# Shaping a minibinder against a bacterial GCN5-related N-acetyltransferase

The starting design is a 90-residue minibinder that pairs a short strand with a strand of its target, a bacterial GCN5-related N-acetyltransferase, and rests two helices alongside.

Target sequence: MNLFCHKDSNLEITGFMGIADNNLEMLFINPESRGKGIGKELLMYGIEQQKVKRVDVNEQNAQAVGFYKHMGFHIVNRSEFDGTGKPYPILHMELKC

Starting design: SPTIYNMEKEKDTPETLVQLVEIVLGELRAQLKNEEFGYNPSNPLERKKKLVEEAKKYLAAIKGMPEEKARLQKTLDELTKKVEELEAAQ

Folding the sequences together gives this model.
Amino acid sequence: MNLFCHKDSNLEITGFMGIADNNLEMLFINPESRGKGIGKELLMYGIEQQKVKRVDVNEQNAQAVGFYKHMGFHIVNRSEFDGTGKPYPILHMELKC
Amino acid sequence: SPTIYNMEKEKDTPETLVQLVEIVLGELRAQLKNEEFGYNPSNPLERKKKLVEEAKKYLAAIKGMPEEKARLQKTLDELTKKVEELEAAQ
Repeated sequence: MNLFCHKDSNLEITGFMGIADNNLEMLFINPESRGKGIGKELLMYGIEQQKVKRVDVNEQNAQAVGFYKHMGFHIVNRSEFDGTGKPYPILHMELKC
Repeated sequence: SPTIYNMEKEKDTPETLVQLVEIVLGELRAQLKNEEFGYNPSNPLERKKKLVEEAKKYLAAIKGMPEEKARLQKTLDELTKKVEELEAAQ
């Protein structure tokens, strides 16, 4: 997995992104840095420079689903159970073109 | 100058690497807490294992700051043990 971070003007790390193959594995923003477009900036870098094309999102996380739809992802499949077998559905999303 | 850095190719200062490890371990601790309560995040064991591996890599890359490095190593060891316990429970 490849790790990328965002740094502010003081070189303080404000968020990070993990990518494996073409899949976005992790996207985390320091709570104190939220609302500044950092998640969008990281994901755009992942799409444009690291060939990110897929993300898996818990269906119940409406905010994340909305964010990825806004970024150009669409739902292509659904798993009824998560990776631990619990009944928390996963939306498999792919970047549109 | 870019605001986004590839941490595998980064020539960061020891201070910056300490910050990265702290953030990665903080996220790992949060994910371990959320999975216990069935919280909506599908934080699969593989992601926790990947966070452990990334923290190990960046911690090993710290050249200097021995007290901070030792503190982070202790935290990494504690959280790694929790990930291993989760793995054994599956």

Binder Ile4 lies against a target helix, while binder Leu20, Ile23 and Leu51 cover a nonpolar patch formed by target Leu3, Ile13, Phe16 and Met26. Every structure and outcome here is computed, and none is measured. Each variant is built on and compared with the best design so far, called the template.

## The strand, helices and connecting loop

What happens with glutamate in place of Ile4 and alanine in place of Glu54? Ile4 touches target Glu41, Leu42 and Tyr45, and Glu54 meets target Met1.

Result: Predicted affinity decreases. Ala54 reaches target Leu3, but Glu4 only grazes target His6, and the paired strands lose backbone hydrogen bonds. A carboxylate probably suits this partly greasy, partly acidic site poorly.

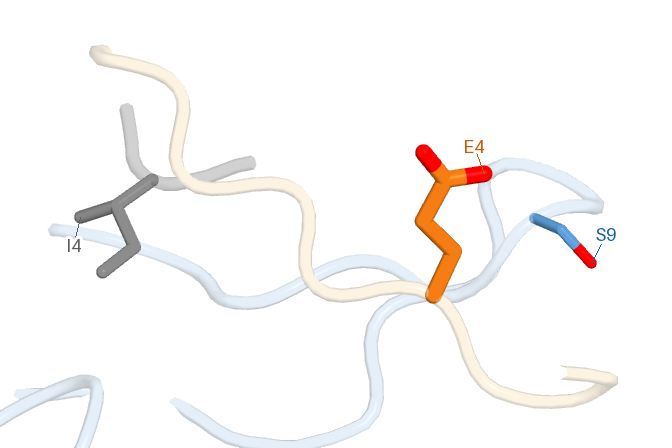
Glutamate (orange) in place of Ile4 (gray) near target Ser9 (blue), with the old binder laid onto the new pose. These views use one predicted model apiece and draw its polar contacts as dashes; the description keeps to bonds found in a majority of the models.

How does the design fare with phenylalanine in place of Leu20 and glutamine in place of Ser42? Leu20 rests on target Leu3 and Ile13, while Ser42 skims target Asn58 and Ile90.

Result: This variant is far superior by the score and becomes the template. Phe20 adds target Cys5 and Phe16 to leucine's contacts, and Gln42 settles against target Asn58 and Asn61. Either larger side chain may be filling spare room.

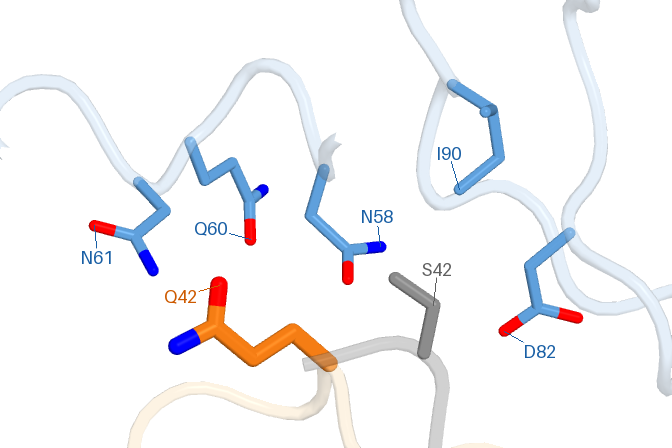
Glutamine in place of Ser42, with target Asn58, Asn61 and Ile90.

What follows from valine in place of Ile4, against the target helix, and tryptophan in place of Gln90, against target Lys86?

Result: The pair is computed to be unfavorable. Val4 keeps target Leu42 and Tyr45 but loses Glu41, while Trp90 adds target Thr84. Valine may be too short, though tryptophan could share the blame.

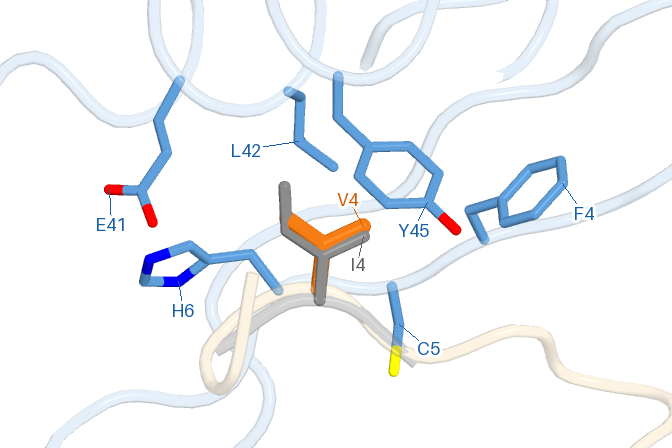
Valine in place of Ile4, with target Glu41, Leu42 and Tyr45.

Binder Phe20 sits in the nonpolar patch, and Leu45 brushes target Thr84. What about histidine in place of Phe20 and glutamate in place of Leu45?

Result: Predicted affinity decreases sharply. The binder shifts, and His20 finds no stable contact, although Glu45 forms a salt bridge with target Lys86. The smaller, polar ring is probably a poor match for the patch.

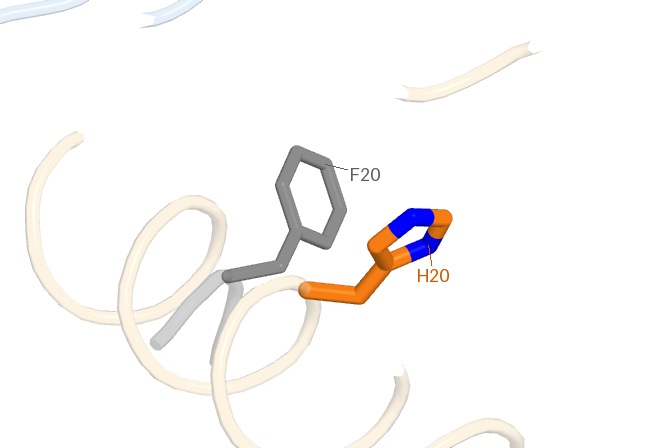
Histidine in place of Phe20, with the old binder laid onto the new pose and no target residue near enough to draw.

What comes of histidine in place of Asn40, which has no stable contact, and glutamate in place of Gln42, which meets target Asn58 and Asn61?

Result: By the model, this variant is much less likely to bind. In a shifted pose, His40 touches target Phe28 and Glu42 lies near target Glu25. Repulsion between the two carboxylates is a plausible cause.

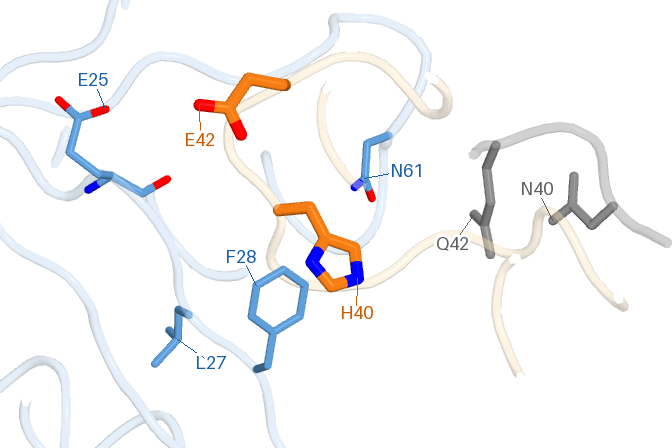
Glutamate in place of Gln42 and histidine in place of Asn40 near target Glu25 and Phe28, with the old binder laid onto the new pose.

## The helical face and its rim

Binder Gly26 has no regular partner, and Arg47 lightly touches target Glu25 and Met26. What is the effect of arginine in place of Gly26 and lysine in place of Arg47?

Result: The substitutions are predicted to boost binding, and both enter the template. Arg26 forms a salt bridge with target Glu32, while Lys47 only grazes target Glu25 in this structure. The new charge pair is the likelier explanation, though neither change is tested alone.

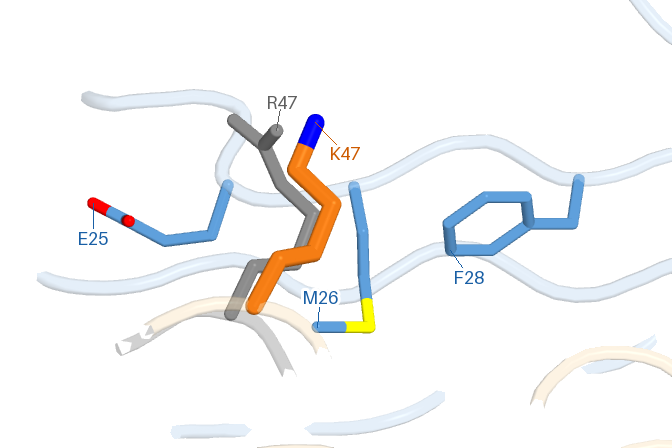
Lysine in place of Arg47, with target Glu25, Met26 and Phe28.

Binder Ile23 spans target Ile13, Thr14, Gly15, Phe16 and Asn30, and Pro44 skims target Thr84. How do leucine in place of Ile23 and threonine in place of Pro44 compare?

Result: Predicted affinity is about the same, and the template stays. Leu23 retains target Gly15, Phe16 and Asn30, and Thr44 meets target Asp82. Leucine seems to preserve enough nonpolar cover.

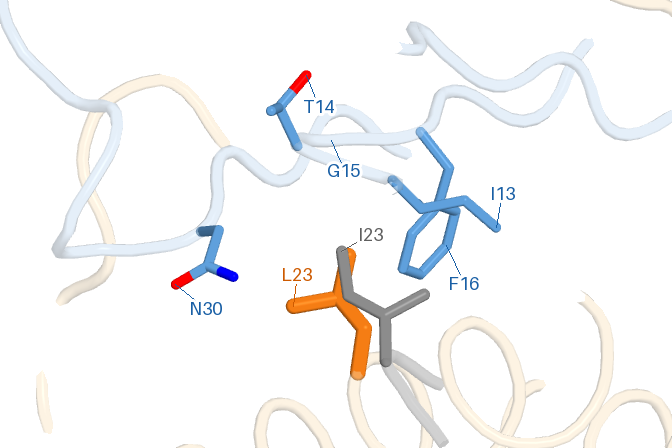
Leucine in place of Ile23, with target Ile13, Gly15, Phe16 and Asn30.

What happens with aspartate in place of Gln19 and asparagine in place of Gln90? Gln19 lies against target Ile13 and hydrogen-bonds to its backbone, while Gln90 now just reaches target Lys86.

Result: The variant is inferior by the score. Asn90 gains a hydrogen bond to target Lys86, but Asp19 scarcely reaches target Ile13. Aspartate is shorter and lacks glutamine's hydrogen-bond donor, which may explain the loss.

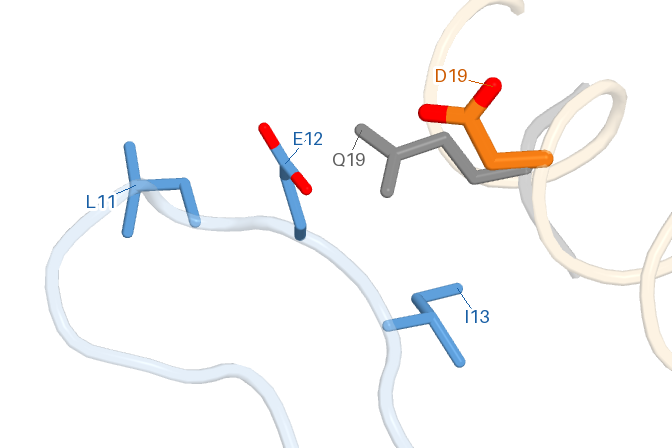
Aspartate in place of Gln19, with target Leu11, Glu12 and Ile13.

What about alanine in place of Glu27, which rests on target Phe28, and isoleucine in place of Glu54, which rests on target Met1 and Leu3?

Result: Predicted affinity increases, and this becomes the template. Ala27 fits against target Phe16 and Phe28, and Ile54 against target Leu3 and Met26. Either substitution may spare the cost of stripping water from a charge beside nonpolar groups.

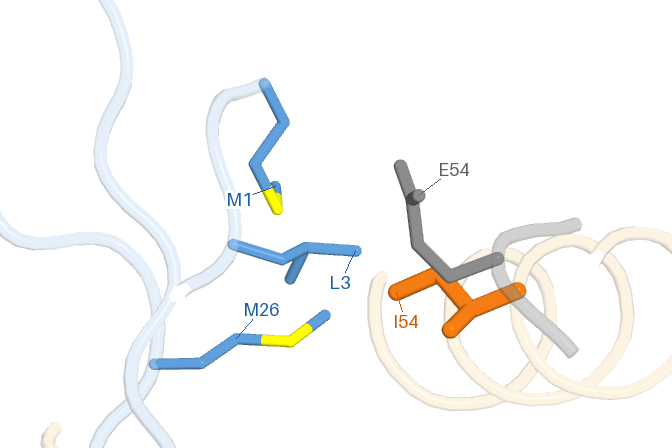
Isoleucine in place of Glu54, with target Met1, Leu3 and Met26.

Binder Ala27 faces those two phenylalanines, and Tyr58 leans on target Leu3. What follows from leucine in place of Ala27 and valine in place of Tyr58?

Result: Together they are predicted to diminish binding. Leu27 touches the same rings, while Val58 nearly loses target Leu3. Lost cover at position 58 or crowding at 27 could be responsible.

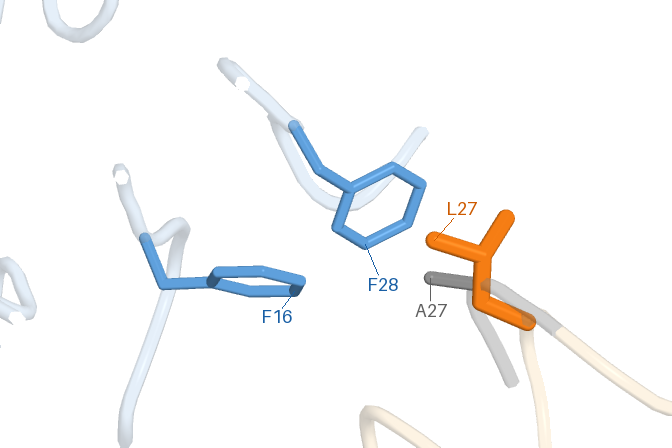
Leucine in place of Ala27, with target Phe16 and Phe28.

How does leucine in place of Ile23 fare alongside proline in place of Lys47? Ile23 covers target Ile13 through Phe16 and Asn30, and Lys47 now holds target Glu25 by a salt bridge and a hydrogen bond to its backbone.

Result: Binding is less likely, by the model. Leu23 trades target Ile13 and Thr14 for Phe28, and Pro47 makes no lasting contact. Since leucine was tolerated earlier, suspicion falls on proline, which lacks a backbone NH and may distort the helix.

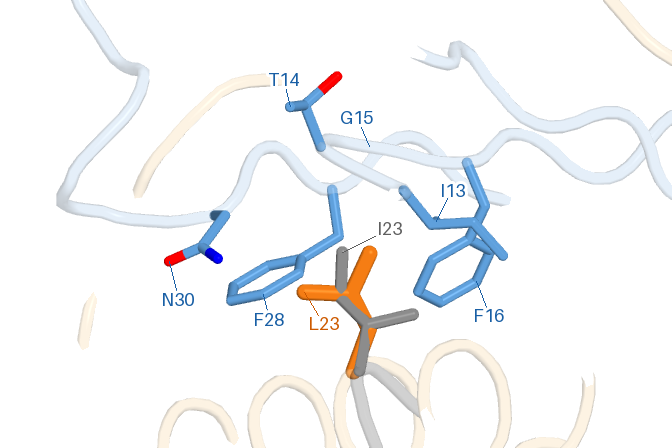
Leucine in place of Ile23, with target Gly15, Phe16, Phe28 and Asn30.

What about proline in place of Glu36, which brushes target Arg34 and Gln63, and methionine in place of Lys47, the partner of target Glu25?

Result: The pair is computed to be roughly neutral and is not kept. Pro36 grazes target Pro31, and Met47 lies on target Met26 and Phe28. Nonpolar contact may replace the salt bridge, or the bridge may matter little.

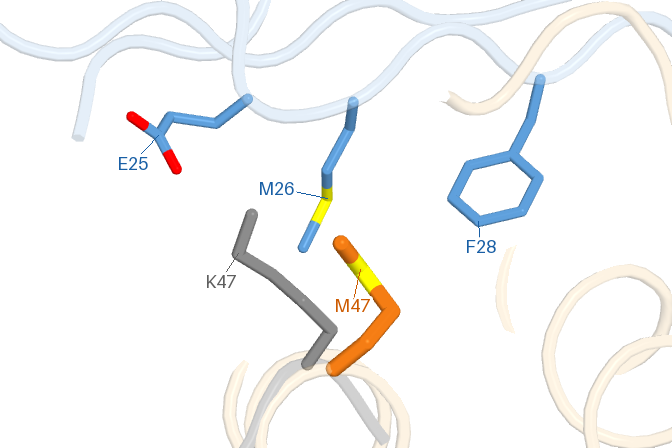
Methionine in place of Lys47, with target Glu25, Met26 and Phe28.

## The flanks of the interface

Binder Asn6 touches target Phe4, and Thr16 hydrogen-bonds to target Lys7. What comes of phenylalanine in place of Asn6 and arginine in place of Thr16?

Result: Predicted affinity decreases. Phe6 touches target Asn2 and Phe4, but Arg16 loses the hydrogen bond and only skims target Ile13. A long cation is probably a poor replacement for a small hydroxyl near lysine, though Phe6 may also contribute.

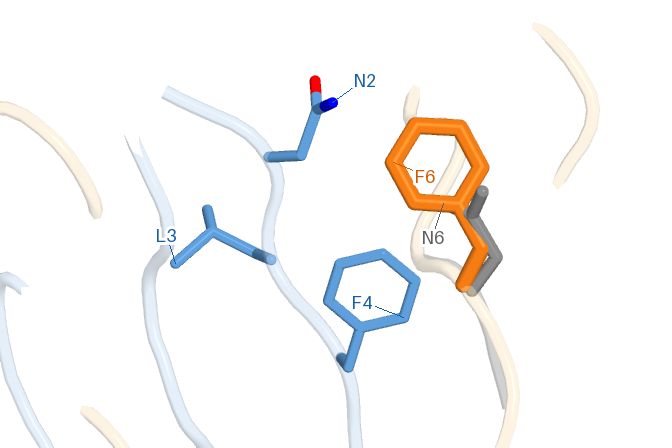
Phenylalanine in place of Asn6, with target Asn2, Leu3 and Phe4.

What happens when proline in place of Glu36 accompanies phenylalanine in place of Tyr39? Glu36 skims target Arg34 and Gln63, while Tyr39 contacts target Gln63 and Phe67 and hydrogen-bonds through its backbone to target Tyr68.

Result: The variant is about level by the score, so the template stands. Pro36 has no stable partner, while Phe39 keeps tyrosine's contacts and adds a backbone hydrogen bond with target Leu27. The hydroxyl appears dispensable.

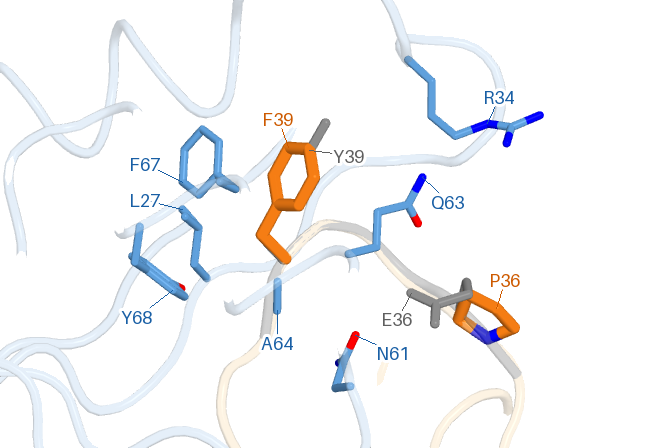
Phenylalanine in place of Tyr39 and proline in place of Glu36, with target Leu27, Arg34, Gln63, Phe67 and Tyr68.

What is the effect of valine in place of Lys47, which pairs with target Glu25, and lysine in place of Glu67, which has no regular target contact?

Result: Predicted affinity hardly changes, and neither substitution is kept. Val47 just brushes target Met26 and Phe28, and Lys67 finds no partner. This suggests that the salt bridge at position 47 contributes little.

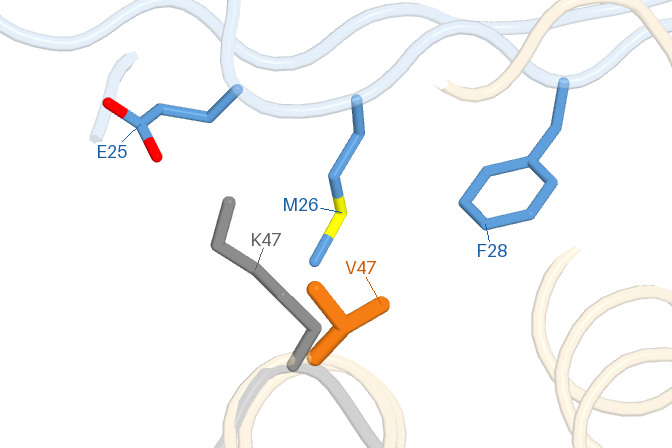
Valine in place of Lys47, with target Glu25, Met26 and Phe28.

## The strand region and first helix

Binder Met7 lies on target Leu3, Phe4 and Cys5, and Ile23 on target Ile13 through Phe16 and Asn30. How do tyrosine in place of Met7 and histidine in place of Ile23 fare?

Result: They are computed to be strongly unfavorable. Tyr7 keeps a backbone hydrogen bond with target Leu3 but now rests on target Cys5 and Ile13. His23 hydrogen-bonds to target Asn30 and the Ile13 backbone, yet leaves target Phe16. The new bonds probably cannot repay the disturbed nonpolar packing.

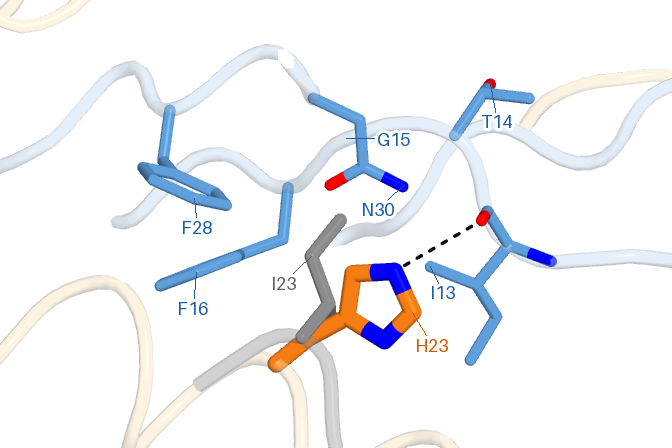
Histidine in place of Ile23, with target Ile13, Phe16 and Asn30.

What about histidine in place of Ile4 and aspartate in place of Ile23? Ile4 now touches target Phe4, His6, Glu41, Leu42 and Tyr45, and Ile23 covers the same stretch as before.

Result: This variant is far inferior by the score. His4 retains only the contacts with the target helix, while Asp23 touches target Phe16 and hydrogen-bonds to target Asn30. Burying a charge on the patch is likely costly, and histidine may add to the penalty.

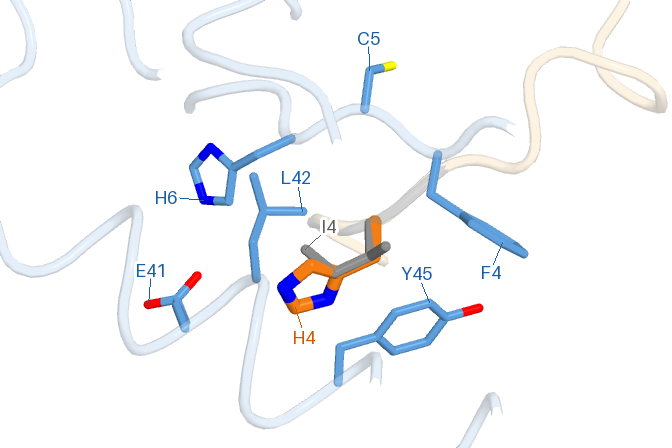
Histidine in place of Ile4, with target Phe4, His6, Glu41, Leu42 and Tyr45.

## The whole interface

The best design carries Phe20, Arg26, Ala27, Gln42, Lys47 and Ile54. It is far superior to the start by the score, and its interface is confidently predicted.

Final design: SPTIYNMEKEKDTPETLVQFVEIVLRALRAQLKNEEFGYNPQNPLEKKKKLVEIAKKYLAAIKGMPEEKARLQKTLDELTKKVEELEAAQ

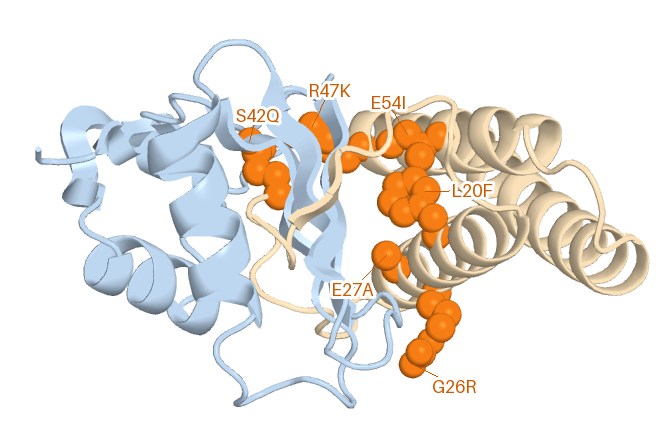
The final complex, with the target pale blue, the binder pale orange and side chains that differ from the start as orange spheres.

Because the substitutions come in pairs, preferences at single positions are inferences. The predictions favor close nonpolar cover of target Leu3, Ile13, Phe16, Met26 and Phe28. On the binder, that means phenylalanine at 20, isoleucine or leucine at 23, alanine at 27, isoleucine at 54 and probably a large ring at 58.

Around this core, they favor intact strand pairing with binder Ile4 and Met7, hydrogen bonds from binder Thr16 and Gln19, neutral glutamine at 42, and arginine at 26 facing target Glu32. Binder position 39 accepts tyrosine or phenylalanine, and 47 accepts lysine, methionine or valine. The predictions argue against polar or charged side chains at binder positions 4, 20 and 23, acids at 19 and 42, and proline at 47.